A lone tryptophan, in a strand among acidic neighbours, marks this site on a DUF2283 domain-containing protein from Acidilobus. The binder is an antibody Fv, numbered sequentially along each chain. All structures and binding effects here are computed, not measured in a laboratory.

Target: MQGAGEGYPRKLVIGDINNMWIEYDKQSDTLYIGFSDKEAEESFMLDDGTIVNVSGDELISIVIQNASSRLNL

Starting design: VH: QVQLVQSGAEVKKPGASVKVSCKAFGYIFINNYIHWVRQAPGQGLEWVGWIDPLNGVTKYAQKFQGRVTMTRDTSISTAYMELSRLRSDDTAVYYCARERRIGGFHAFDVWGQGTMVTVSS VL: DIQMTQSPSSVSASVGDRVTIACRASQDIDDDLNWYQQRPGKAPQLLIYAADKLHSGVPSRFSGSGSGTDFTLTINSLQPEDFATYYCQQTYDSSLTFGGGTKLEIK

The two are predicted to dock like this:
């Protein structure tokens, strides 16, 4: 466990906002939001099934499962 | 270092089944689809199918529908491809490959070393 | 399925030559086209993704162009290690397909 703010960082940084992309995969009903091409070092699954991929304090990607029902796609 | 390591060569008789494994190292296994691609001797690359390791959802090329099963075990970061009712024309090298999203585009950026499956009477 | 047709099926060239390899899709696939290099006895390796974007570590003598249905891989100033088979791949549809390959041989 890390020190104060245990678990994952309370704030995540985006290295270069111009690298951001969004893709909806109809086959898996999954929305991908990419922020970096780096390999993620950790993944966190939130209560709603959303996955947050990070490398240290840098946000790598967000993966939203069952996206059509959750985001009116 | 991102790496895919496959099980060893197999020799099978017609009518048998084969199960090839693909163990992932150096990345978070559930984040990327695993594809299977085969190559008969002297021939080109043929896509067999994919599996999403997160949820186990698969898609198979129509040619293999009904004969191929792709599975995974997330606890050991390993994908599997099983091909049943083997025939001599299934003789090929079978590759696994990781699909990665690069700027919203898809590509196979890491490949396993290949597994030779020989089907002979 | 989307059919991918490569031409030529083989080409002979010398070190230092410029070589062009074509790939045609049976329908519009936008920029969802990759190129792979396969040396004898080795697994394929990614060269180009999204029609024209070089994968990390790929020499700048490789370039890709095209969109829609017609795509080209160009190798400027061939090196000895470039003698291999090259495959295009569409990723537009979730049922992926490869071109038939182009074997580049030393003259």

Each candidate is made from, and compared with, the incumbent, the best design so far.

## Candidate 1

Does predicted binding rise after heavy-chain N31T/I102N? No, it falls. Heavy-chain N31 hydrogen-bonds to target N53, which the threonine only grazes. Position 102 stays marginal, while neighbouring heavy-chain G103 loses its backbone hydrogen bond to target D37. Either lost bond could contribute.

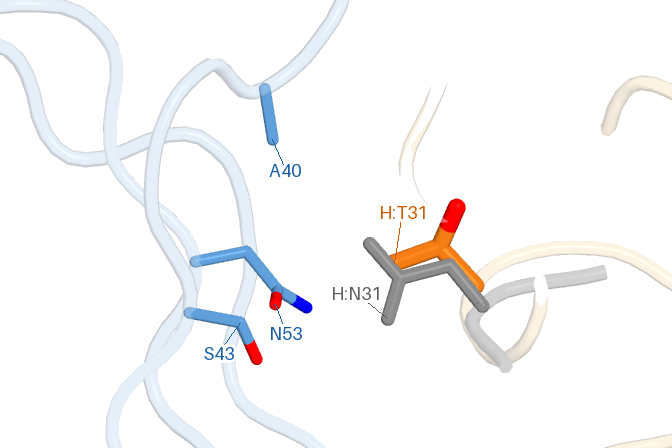
Heavy-chain N31T, old side chain gray and new orange, with target A40, S43 and N53 in blue. Only one of the repeated predictions is pictured each time, with dashes for its possible hydrogen bonds; the text counts only contacts that most of the models share.

## Candidate 2

Which way does modelled binding move with heavy-chain Y33S/E99D/I102N? Upward, making this the incumbent. The serine gives up tyrosine's hydrogen bond to target D25, and position 99 has no steady contact either way. The asparagine now rests against target D37, and heavy-chain V57 gains target S28. An amide may suit the acidic loop better than isoleucine, but I102N also appears in the unsuccessful first candidate, so credit remains uncertain.

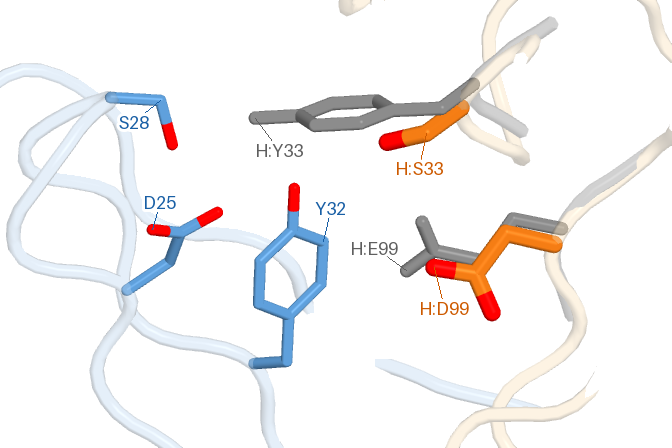
Heavy-chain Y33S/E99D with target D25, S28 and Y32.

## Candidate 3

Is heavy-chain I28K/N31Q/K59N a stronger or weaker binder than the incumbent? Far weaker, by prediction. Beforehand, the isoleucine lies along target A40 through S43, the asparagine bonds to target N53, and the lysine touches target Q27. The candidate cannot be placed reliably, so its contacts are unknown.

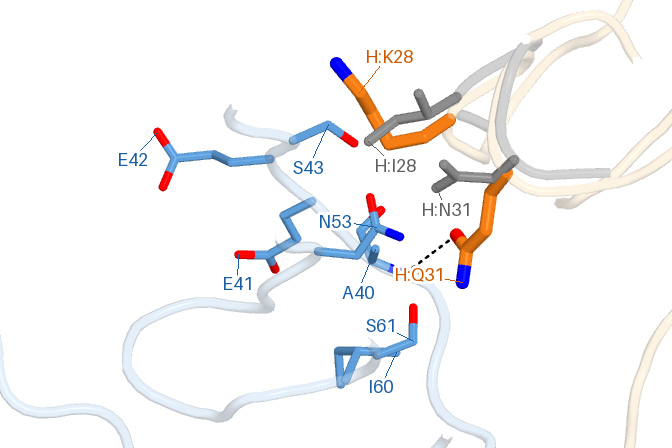
Heavy-chain I28K/N31Q with target A40 through S43 and N53.

## Candidate 4

Is heavy-chain R100Y likely to make the binder stickier? No, predicted binding is about unchanged, and the incumbent stays. Arginine bonds to the backbone of target D37 and forms a salt bridge with target E39. Tyrosine loses the bridge, but bonds to the target backbone at D37 and K38 and leans on D37 and E39, apparently an even trade.

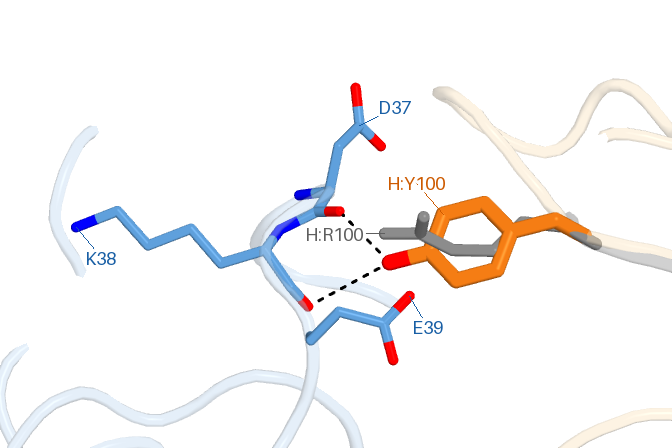
Heavy-chain R100Y with target D37, K38 and E39.

## Candidate 5

Does heavy-chain D52I/R98L/R100Q show enhanced affinity? No, computed affinity is greatly diminished. In the incumbent, the aspartate only brushes target S28 and Y32, while both arginines pair with target E39. Removing two positive charges beside an acidic loop plausibly hurts, though no dependable pose emerges to confirm it.

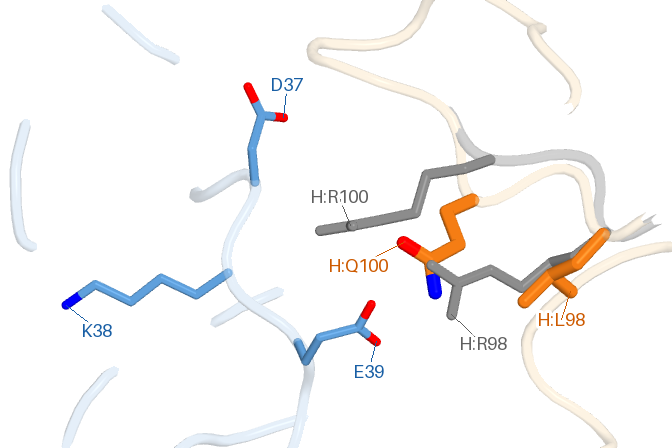
Heavy-chain R98L/R100Q, laid onto the incumbent's pose, with target D37, K38 and E39.

## Candidate 6

Does heavy-chain R100K hold onto the target as well as before? Yes, and even better in the model, so it becomes the incumbent. Lysine keeps the bond to target D37's backbone but drops the bridge to target E39, while heavy-chain R101 gains packing against target E23. The smaller cation may let the binder's loop settle more comfortably.

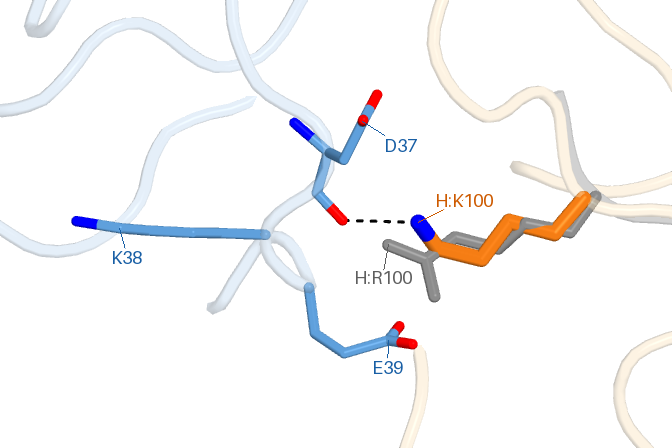
Heavy-chain R100K with target D37, K38 and E39.

## Candidate 7

Does binding rise after heavy-chain I28V/G103R? No, it is predicted to fall sharply. Isoleucine spans target A40, E42 and S43, whereas valine reaches only A40. The arginine trades glycine's backbone bond to target D37 for contacts with target N19 and W21, and heavy-chain N102 loses its packing on D37. These losses seem to outweigh new salt bridges elsewhere.

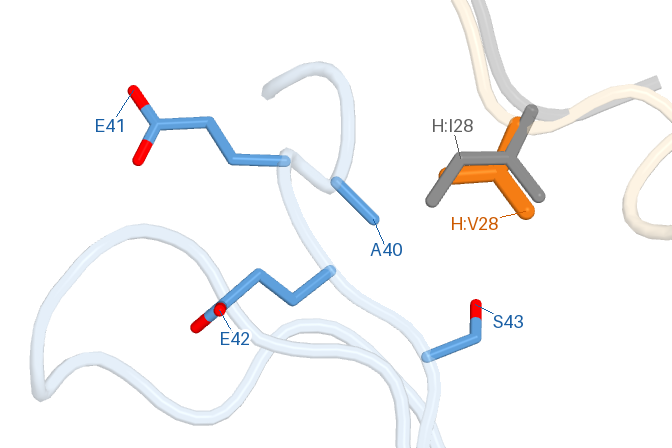
Heavy-chain I28V with target A40 through S43.

## Candidate 8

Which direction does binding move with heavy-chain K100R/H106R plus light-chain D52S? Steeply downward, in the prediction. Heavy-chain R100 recovers its bridge to target E39, and the light-chain position has no lasting contact before or after. Heavy-chain H106 hydrogen-bonds to and lies against target E23, which its replacement hardly meets. Fit may matter more than charge there, although reversing R100K probably costs something too.

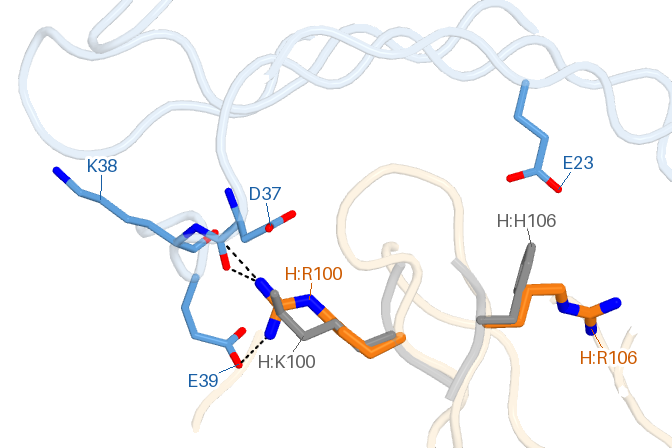
Heavy-chain K100R/H106R with target E23, D37, K38 and E39.

## Candidate 9

Is heavy-chain I28H/R101H/N102H stronger or weaker than the incumbent? Much weaker, as modelled. Heavy-chain H101 still touches target W21 and Y32, but offers target E23 a hydrogen bond in place of a salt bridge, as befits a mostly neutral ring. Heavy-chain H28 exchanges target A40 and S43 for E41, and heavy-chain H102 only skims target D37. All three may contribute.

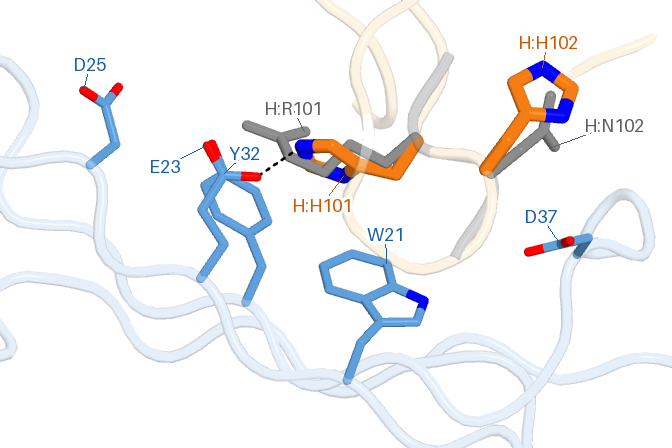
Heavy-chain R101H/N102H with target W21, E23, Y32 and D37.

## Candidate 10

Is heavy-chain V57T likely to make the binder stickier? No, binding is expected to stay about level, and valine remains. These similarly shaped side chains both sit against target Q27 and S28, and the hydroxyl adds no hydrogen bond to the target.

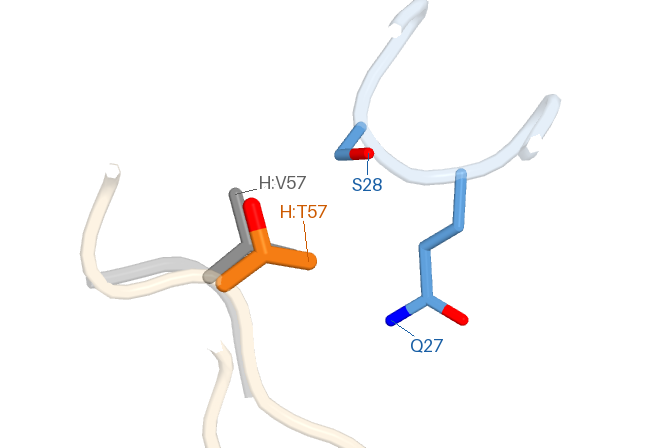
Heavy-chain V57T with target Q27 and S28.

## Candidate 11

Does heavy-chain D52F/N102I plus light-chain D31S enhance affinity? No, predicted affinity is diminished. Phenylalanine removes a negative charge near target D25 and meets target T30, but sacrifices a hydrogen bond to target Y32. Isoleucine loosens the contact with target D37, and the light-chain position stays out of steady contact. Ring bulk or the lost asparagine could be responsible.

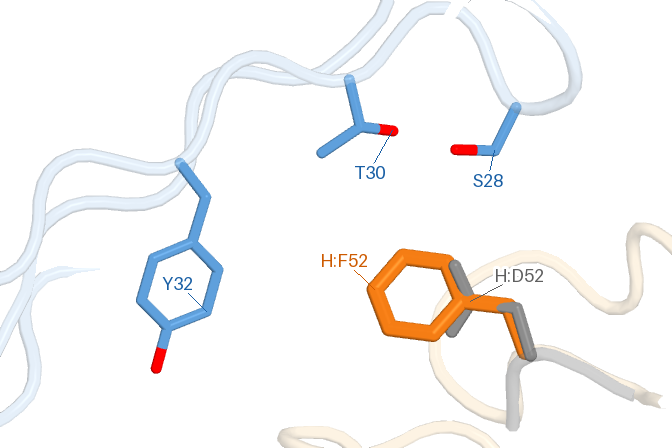
Heavy-chain D52F with target S28, T30 and Y32.

## Candidate 12

Does heavy-chain N31T/D52L hold on as well as before? Yes, and better by prediction, so both mutations carry forward. Unlike in the first candidate, threonine keeps the hydrogen bond to target N53 and nestles against hydrophobic target I51 and V63. Leucine loses the bond to target Y32 and makes only glancing contact, but probably relieves repulsion from target D25. Neither effect is isolated.

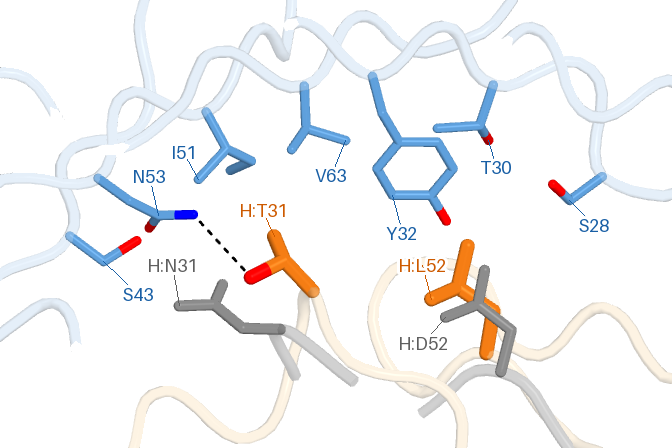
Heavy-chain N31T/D52L with target Y32, I51, N53 and V63.

## Candidate 13

Does binding rise after heavy-chain I28V/L52I? No, computed binding falls a long way. Valine touches target E41 and E42, letting go of A40 and S43, while position 52 remains peripheral. Heavy-chain T31 also loses its hold on target I51, N53 and V63, suggesting that even conservative mutations can unseat this loop.

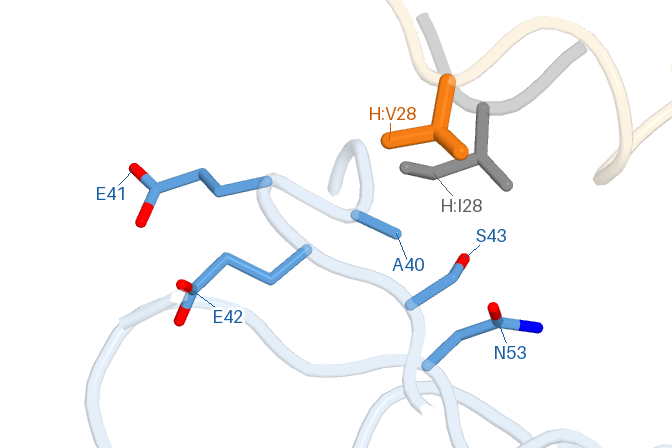
Heavy-chain I28V with target A40 through S43 and N53.

## Candidate 14

Which way does binding move with heavy-chain V57Q/R101N/G103F? Far downward, the model predicts. In the incumbent, the valine meets target Q27 and S28, the arginine engages target W21, E23 and Y32, and the glycine bonds to target D37. Losing arginine's charge and glycine's flexibility may hurt, but there is no trustworthy structure to show how.

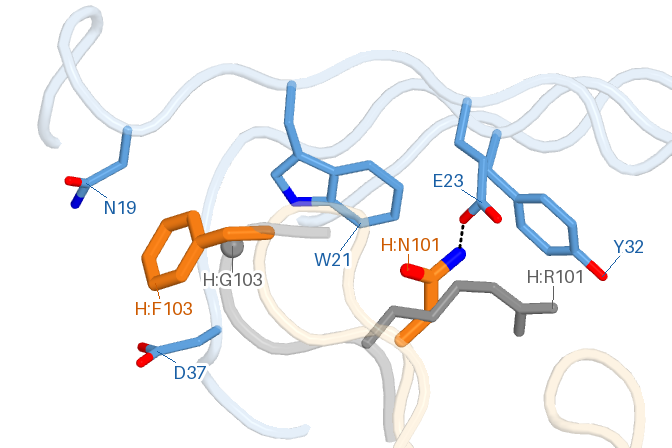
Heavy-chain R101N/G103F with target N19, W21, E23, Y32 and D37.

## Candidate 15

Is heavy-chain K100R/N102P/H106R a stronger or weaker binder? Far weaker, according to the prediction. Heavy-chain R100 keeps the bond to target D37's backbone, while proline touches target Y32 instead of D37. Heavy-chain R106 loses histidine's grip on target E23, and heavy-chain R101 loses its salt bridge there. Heavy-chain T31 also loses contacts with target I51 and N53. A new backbone bond from heavy-chain G104 to target E23 apparently cannot compensate.

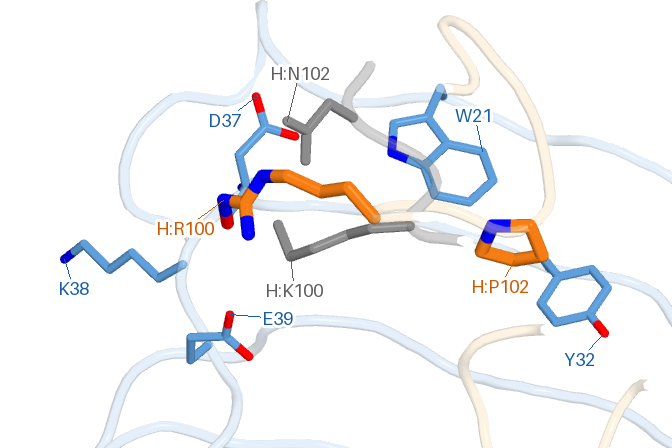
Heavy-chain K100R/N102P with target W21, Y32 and D37 through E39.

## What the target wants

Candidate 12 is the overall best, carrying heavy-chain N31T/Y33S/D52L/E99D/R100K/I102N. Its interface is confidently modelled, and its predicted binding far exceeds the starting design's.

Final design: VH: QVQLVQSGAEVKKPGASVKVSCKAFGYIFITNSIHWVRQAPGQGLEWVGWILPLNGVTKYAQKFQGRVTMTRDTSISTAYMELSRLRSDDTAVYYCARDKRNGGFHAFDVWGQGTMVTVSS VL: DIQMTQSPSSVSASVGDRVTIACRASQDIDDDLNWYQQRPGKAPQLLIYAADKLHSGVPSRFSGSGSGTDFTLTINSLQPEDFATYYCQQTYDSSLTFGGGTKLEIK

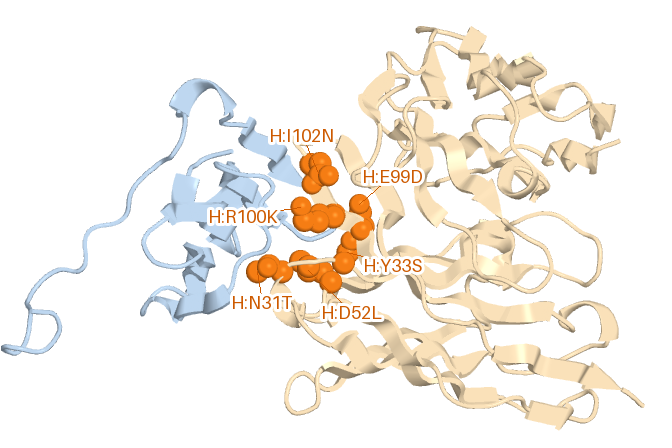
The final complex, target pale blue and binder pale orange, with mutated side chains as orange spheres.

The predictions favor a heavy-chain interface built on well-placed basic residues: R101 against target W21, Y32 and E23, H106 bonded to target E23, R98 paired with target E39, and K100 at target D37's backbone. Heavy-chain N102 and G103 complete the hold on D37. Elsewhere on the heavy chain, they favor isoleucine's reach at 28, a threonine at 31 that both packs and hydrogen-bonds, a neutral leucine at 52, and a small branched residue at 57.

They disfavor candidates that shorten heavy-chain I28, enlarge heavy-chain G103, or replace heavy-chain R101 or H106, although that evidence comes from combined mutations. Acidic as this site is, the predictions reward positive charge only where the side chain also fits.